# Fitting a minibinder to lymphocyte antigen 86

This site on lymphocyte antigen 86 poses a problem of mixed chemistry: a binder must fit strands rich in aliphatic and aromatic side chains, along with loops that also present amides and charges. The starting design is a largely helical, 76-residue minibinder.

Target: MQTLTMTRFLTALLVWTLMAPGSGGRGRGTAWPTHTACRNEGLEVLYQSCDPLQDFGFSVDQCSKQLKPNLRIRLGIILREDIRELYLDISLISKGTSVLHYSYPICEADLPKFSFCGKKKGEQVYYAGPVNNPGFEIFKGEYQILLELYNEKRATVACANATVICS

Starting binder: GSVSLNDPAVIIGLIITIIAVVIANPKLKFSSEDFTPEDFRSPEKAREKFEEKFKEAGLTDHPQYKAVMKWLDAQQ

Structure prediction before any mutation:
């Protein structure tokens, strides 16, 4: 059972990597592809990994400029660094001006909030589920969001340059 | 109480809420200089910070303010 499933999965991964731009192509400064996390009802969310060493998966189900309280996402990454501590830096740029810069401590050494805190290099962090939020209308415009995750050694764990286009 | 922010759905929702509120209300200014890590460790602290920023911007009658406050009250 698992052997057959693993074989089909590995075959699909091989075909996908051979056909996708940037398969094994982290050469000298080659950028990761820009991904569409969602496109629906006047909202488009694009992202590109800004970590030179890895890409990652992110998608939003049925997004719209009327963001719903029951929004669902998928997010996955394999850790290339331990995360005894984990910090998130958020930068939001609108019309060329920084309008938000904030650092959030997701994992702290003395206060492990989440089960993934303390995971080691080579382990997976995966989330598929709801985002509990009040609901929002996103106004017309183009917004750039930089999200950086780093650990206690200031090593990059993940980096995302996202563009939100609302028309 | 404090364990309500241990749910990934709520934390991701808080991050999206911060981003969306700043997008929707350009008069709001959220910067690391205005906040400490404690400001968003619990729904109660987050509520205080959002209320402070909305009051500073004169936006407490805005439907988004009321929606955010109601949402944070539900997390406590």
């Amino acid at each position: 059972m698992q052997t057959l499933t693993m074989t089909r999965f590995l075959t699909a991964l091989l075909v996908w990597t051979l056909m996708a731009p940037g398969s094994g192509g982290r050469g000298r400064g080659t950028a990761w592809p820009t991904h569409t996390a969602c496109r629906n009802e006047g909202l488009e969310v694009l992202y590109q990994s800004c970590d030179p060493l890895q890409d990652f998966g992110f998608s939003v189900d049925q997004c719209s400029k009327q963001l719903k309280p029951n929004l669902r996402i998928r997010l996955g990454i394999i850790l290339r660094e331990d995360i005894r501590e984990l910090y998130l830096d958020i930068s939001l740029i609108s019309k060329g001006t920084s309008v938000l810069h904030y650092s959030y401590p997701i994992c702290e050494a003395d206060l492990p909030k989440f089960s993934f805190c303390g995971k080691k290099k080579g382990e997976q962090v995966y989330y598929a589920g709801p985002v509990n939020n009040p609901g929002f209308e996103i106004f017309k415009g183009e917004y750039q969001i930089l999200l950086e995750l780093y650990n206690e050694k200031r090593a990059t764990v993940a980096c995302a340059n996202a563009t939100v286009i609302c028309s | 109480g404090s364990v309500s922010l241990n749910d990934p759905a709520v934390i991701i929702g808080l991050i999206i809420t911060i981003i969306a509120v700043v997008i929707a209300n350009p008069k709001l200014k959220f910067s690391s200089e205005d906040f400490t890590p404690e400001d968003f460790r619990s729904p109660e602290k987050a509520r205080e910070k959002f209320e402070e920023k909305f009051k500073e911007a004169g936006l407490t009658d805005h439907p988004q303010y009321k929606a955010v406050m109601k949402w944070l009250d539900a997390q406590q």

All structures and outcomes here come from computation and have not been verified by measurement. Each mutant is made from, and compared with, the incumbent, meaning the best design so far.

## 1. I23W+R41I

Problem: True or false: I23W+R41I is predicted to weaken binding.

Solution: False; predicted binding barely shifts, and the starting design stays. Binder Ile23 touches target Leu92 and Tyr143. Trp23 trades Leu92 for target Ile138 and Val164 and hydrogen-bonds to Tyr143. Meanwhile, replacing binder Arg41 removes a salt bridge to target Glu108. A gain and a loss may be cancelling.

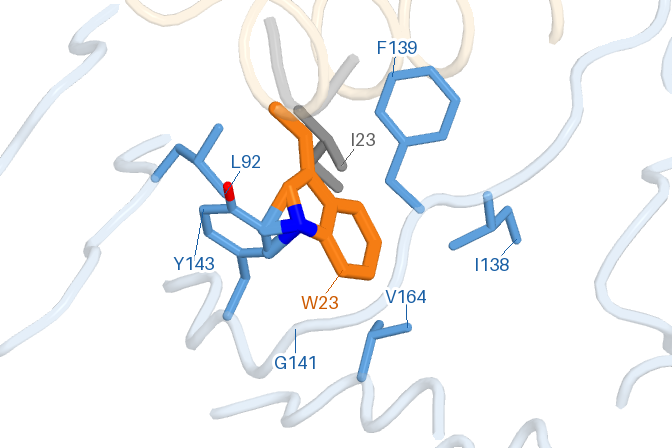
I23W near target Leu92, Ile138, Tyr143 and Val164, with the old side chain gray, the new one orange and target residues blue. The close-ups each come from a single predicted structure, whose polar contacts are dashed; only those that persist from model to model count as bonds in the text.

## 2. I12E+I23V

Problem: Describe how I12E+I23V is expected to bind compared with the incumbent.

Solution: Far more weakly, with no reliable placement on the target. Binder Ile12 lies against target Ile73, Tyr127 and Val131, where burying a carboxylate is probably costly. Valine also shortens the binder's reach toward target Leu92 and Tyr143, so both swaps may contribute.

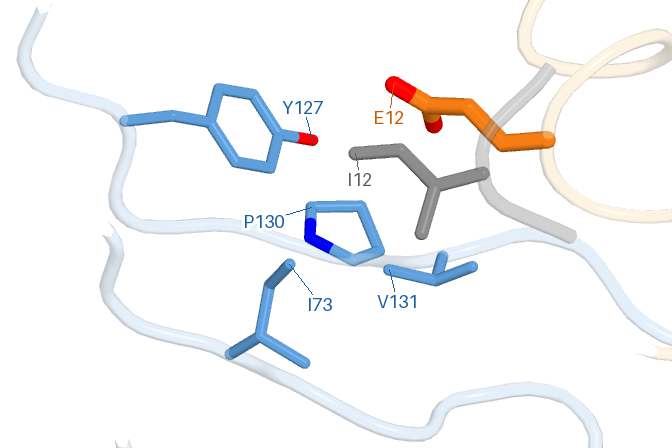
I12E with target Ile73, Tyr127, Pro130 and Val131.

## 3. V68M

Problem: What does V68M do to predicted affinity?

Solution: It lowers it. Val68, on the binder's fourth helix, rests against target Phe136. Methionine is also nonpolar, but its longer, flexible chain may fit less neatly. The mutant's position is too uncertain to confirm this.

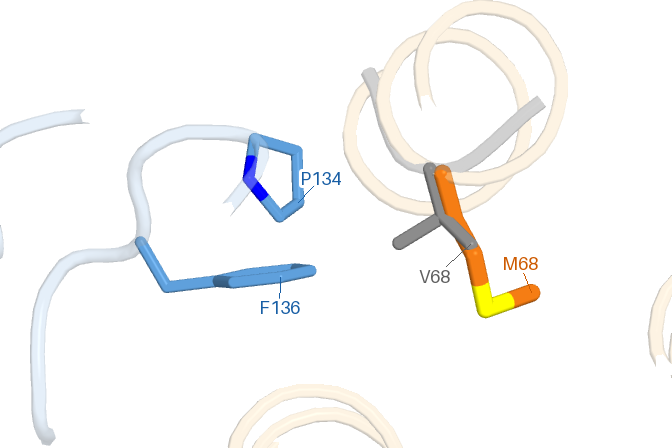
V68M beside target Pro134 and Phe136.

## 4. I12T

Problem: Up, down or flat: where does I12T send predicted binding?

Solution: Down, steeply, and no dependable complex emerges. Threonine keeps isoleucine's branching but is smaller and carries a hydroxyl. The patch formed by target Ile73, Tyr127 and Val131 apparently needs nonpolar bulk, which also fits the mutant containing I12E.

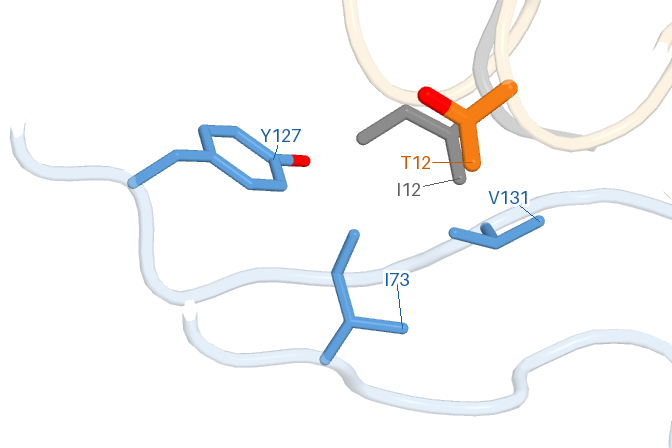
I12T among target Ile73, Tyr127 and Val131.

## 5. W71M

Problem: Is W71M worth pursuing for binding?

Solution: No, it is predicted to bind worse. Binder Trp71 lies across target Asn132, Asn133 and Pro134 and hydrogen-bonds to Asn132. The mutant's docking is uncertain, but losing both the broad ring and its NH donor is a plausible cause.

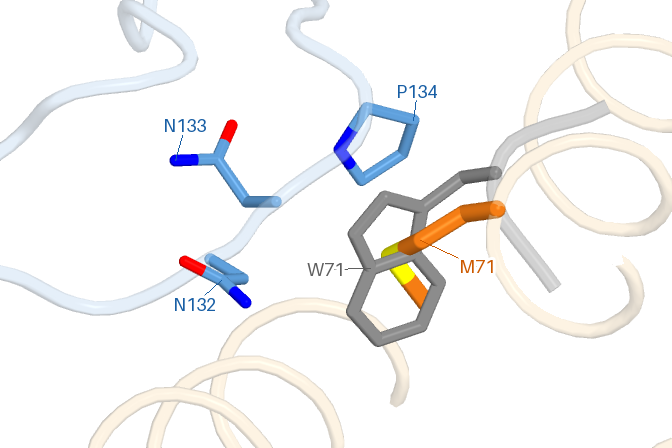
W71M beside target Asn132, Asn133 and Pro134.

## 6. Q64Y

Problem: True or false: Q64Y makes the modelled binding weaker.

Solution: False; it strengthens, and this mutant becomes the incumbent. Binder Gln64 touches target Phe136. Tyr64 keeps that contact, reaches target Glu137 and Phe139, and hydrogen-bonds to the Glu137 backbone. A ring tipped with a hydroxyl seems suited to a loop offering both aromatic side chains and accessible backbone. Binder Ile18 also gains contact with target Tyr102.

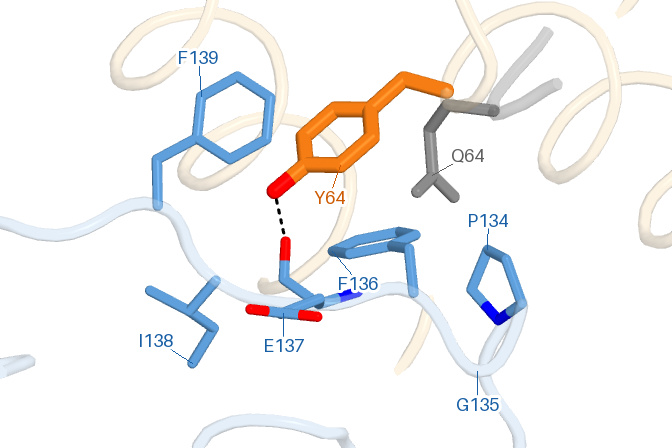
Q64Y with target Phe136, Glu137 and Phe139.

## 7. S2G+F40L

Problem: How does the computed binding of S2G+F40L compare with the incumbent's?

Solution: It is tighter, and both swaps carry forward with Q64Y. Binder position 2 makes no lasting target contact before or after. Binder Phe40 touches target Tyr102 and Tyr104, whereas Leu40 keeps only Tyr104. New hydrogen bonds join binder Ser32 to the target Ser103 backbone, and the binder Phe35 backbone to Tyr102, although binder Tyr64 loses its packing against target Phe139. The smaller leucine may let the binder's loop settle against the strand, but neither swap is tested alone.

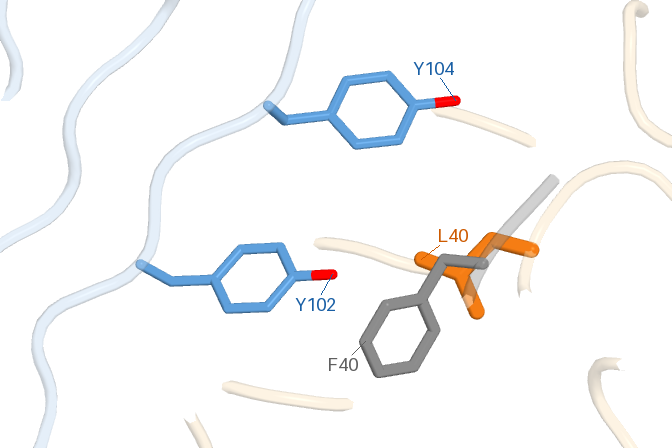
F40L beside target Tyr102 and Tyr104.

## 8. I23M

Problem: What does I23M do to the binder's expected affinity?

Solution: It raises it, and the swap joins the incumbent. Binder Met23 keeps isoleucine's contacts with target Leu92 and Tyr143 and extends to Val164. Its longer, unbranched chain probably fills this nonpolar pocket better. Binder Pro26 also meets target Val99.

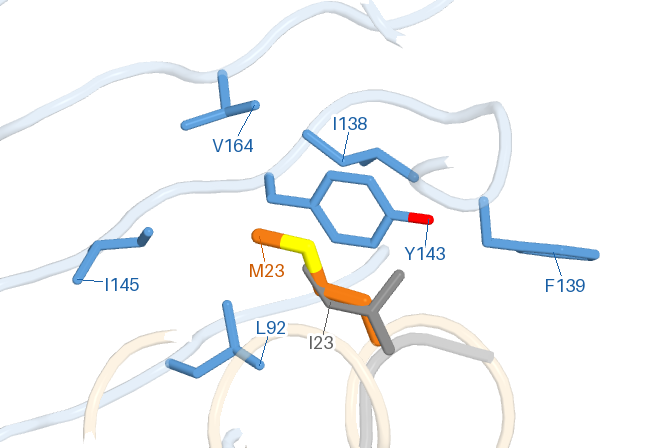
I23M among target Leu92, Tyr143 and Val164.

## 9. V22I+S31K

Problem: Up, down or flat: how does V22I+S31K affect predicted binding?

Solution: Down, by a wide margin. Binder Val22 touches target Leu92, Val99 and Leu100, while the larger Ile22 loses Val99. Binder position 31 only grazes the target as either serine or lysine. Binder Ile11, Ile18 and Val21 all lose contacts, suggesting that added bulk nudges the first helix, though the new charge could also matter.

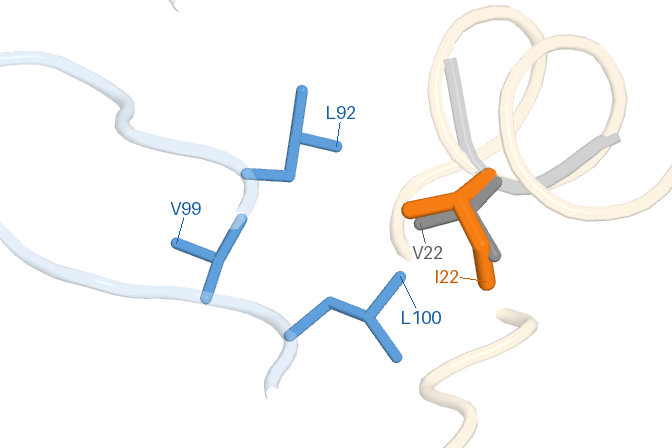
V22I with target Leu92, Val99 and Leu100.

## 10. G13Y

Problem: Does G13Y merit pursuing for binding?

Solution: No, its computed binding is far worse, and its bound arrangement is unresolved. Binder Gly13 just brushes target Val131, Asn132 and Asn133. Sparse contact need not mean spare room: the helix probably passes too close to this loop to admit tyrosine.

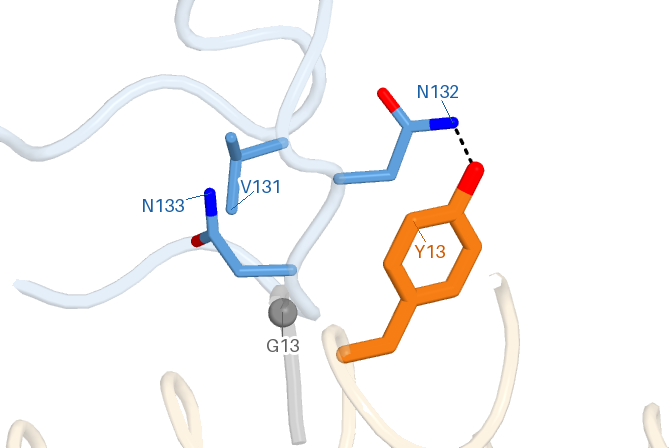
G13Y beside target Val131, Asn132 and Asn133.

## 11. M23R+S32V

Problem: True or false: M23R+S32V is expected to be a weaker binder.

Solution: True, far weaker, and it cannot be placed with confidence. Arginine brings a charge to where binder Met23 meets target Leu92, Tyr143 and Val164. Valine lacks the hydroxyl that lets binder Ser32 bond to the target Ser103 backbone. Either change could be responsible.

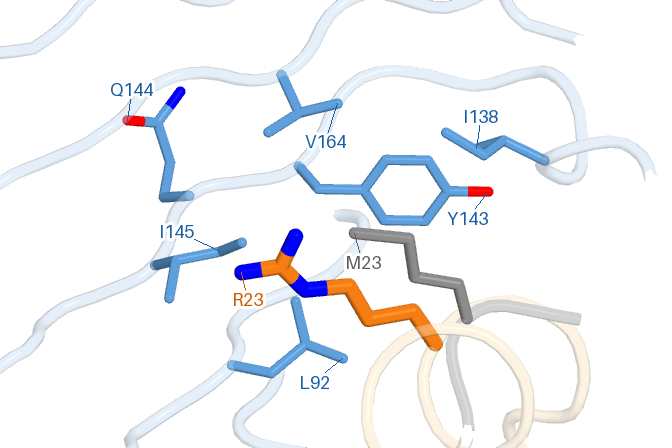
M23R, laid onto the earlier design's pose, with target Leu92, Tyr143 and Val164.

## 12. I11F

Problem: Describe the predicted binding of I11F relative to the incumbent.

Solution: It is about the same, so the binder keeps Ile11. Both side chains touch target Tyr104 and Phe114, with phenylalanine exchanging target Lys113 for Ile106. Other contacts come and go, apparently balancing out. The position seems to accept either nonpolar shape.

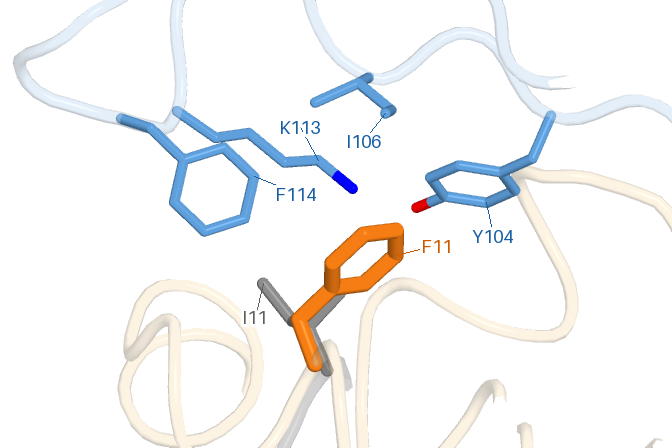
I11F among target Tyr104, Ile106, Lys113 and Phe114.

## 13. P8M

Problem: What happens to computed affinity with P8M?

Solution: It falls sharply. Binder Pro8 rests on target Phe114, while Met8 instead reaches target Phe116 and Tyr127. Nearby binder Val10, Ile11 and Ile12 lose contacts, though Ile15 and Phe30 gain some. These exchanges do not clearly explain so large a drop. Proline's rigidity may help set the start of the helix.

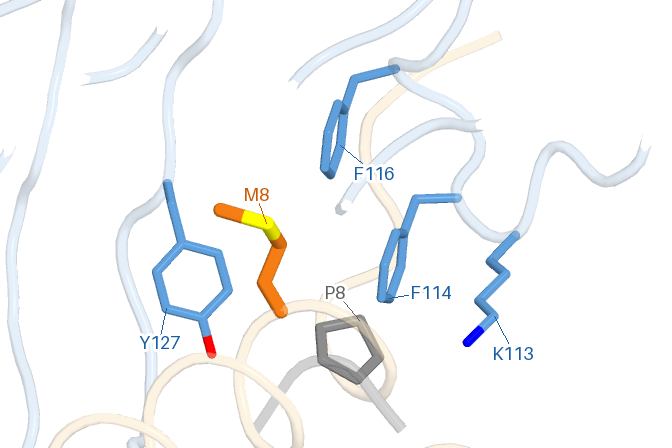
P8M with target Phe114, Phe116 and Tyr127.

## 14. R41I

Problem: Up, down or flat: which way does R41I move modelled binding?

Solution: Down. Binder Arg41 forms a salt bridge with target Glu108 and leans on target Leu111, whereas Ile41 finds no lasting partner. Those interactions apparently outweigh any repulsion from nearby target Lys113. This supports the idea that Trp23 offsets a loss in I23W+R41I, although the background differs.

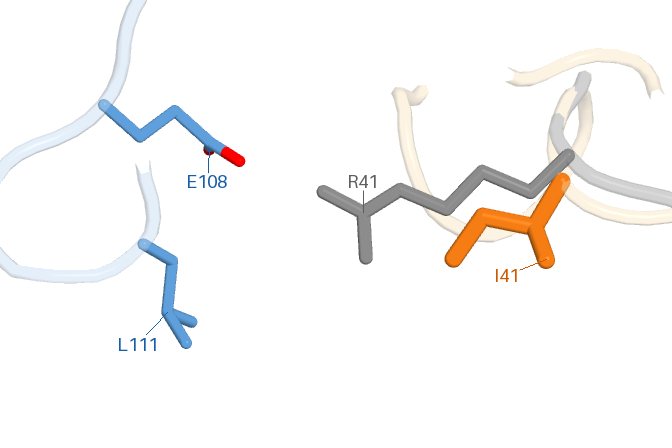
R41I beside target Glu108 and Leu111.

## 15. A20S+M23Q

Problem: Is A20S+M23Q worth taking further for binding?

Solution: No, it is expected to bind worse. Binder Ser20 touches target Phe136 as alanine does. Binder Gln23 keeps target Leu92 and Tyr143 but exchanges Val164 for Phe139. Both swaps put polar groups against largely nonpolar surfaces, probably at a cost in shed water, and their effects cannot be separated.

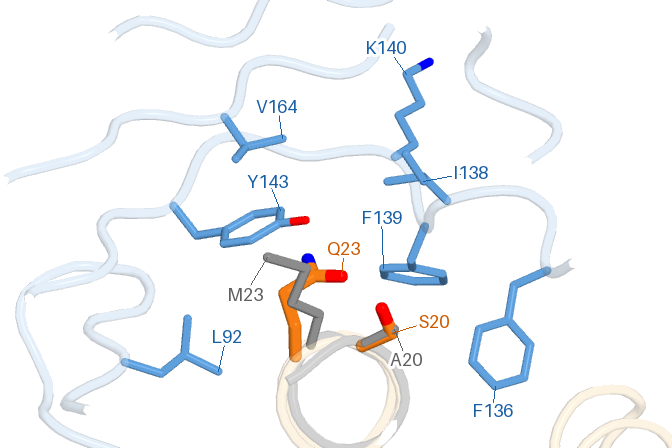
A20S+M23Q with target Leu92, Phe136, Phe139, Tyr143 and Val164.

## 16. M23I+Y64Q

Problem: True or false: M23I+Y64Q weakens predicted binding.

Solution: True, and the incumbent stays. Restoring these starting residues costs binder position 23 its reach to target Val164, and position 64 its hydrogen bonds to the target backbone at Glu137 and Phe139. Binder Pro26 also leaves target Val99. The result agrees with the separate gains from Q64Y and I23M.

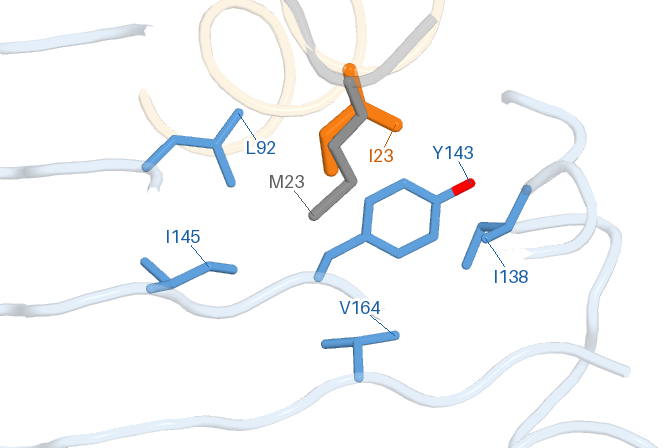
M23I among target Leu92, Tyr143 and Val164.

## What this target wants

The best design is S2G+I23M+F40L+Q64Y. It is predicted to bind far better than the start, with a confidently modelled interface.

Final binder: GGVSLNDPAVIIGLIITIIAVVMANPKLKFSSEDFTPEDLRSPEKAREKFEEKFKEAGLTDHPYYKAVMKWLDAQQ

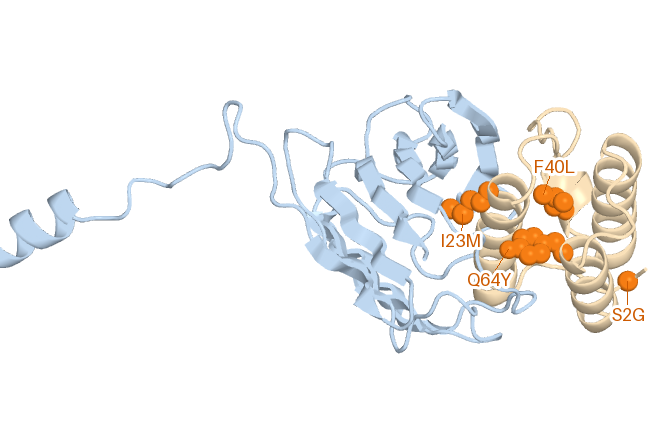
The final complex, with the target pale blue, the binder pale orange and side chains that differ from the start as orange spheres.

The predictions favor a nonpolar first helix on the binder, closely fitted to the target. It does best with proline at 8, isoleucine at 12, glycine at 13 and methionine at 23 reaching target Val164. Binder position 11 accepts isoleucine or phenylalanine. Keeping binder Ala20 and Val22 also looks prudent, though that evidence comes from paired swaps.

Along the target loop from Asn132 to Phe139, the predictions favor aromatic residues that also hydrogen-bond, binder Tyr64 and Trp71, with compact Val68 between them. Elsewhere they favor binder Arg41 opposite target Glu108 and, less certainly, binder Ser32 and the pairing of Gly2 with Leu40.

They argue against polar or charged groups at binder position 12 and probably 23, bulk at 13, and methionine at 8, 68 or 71.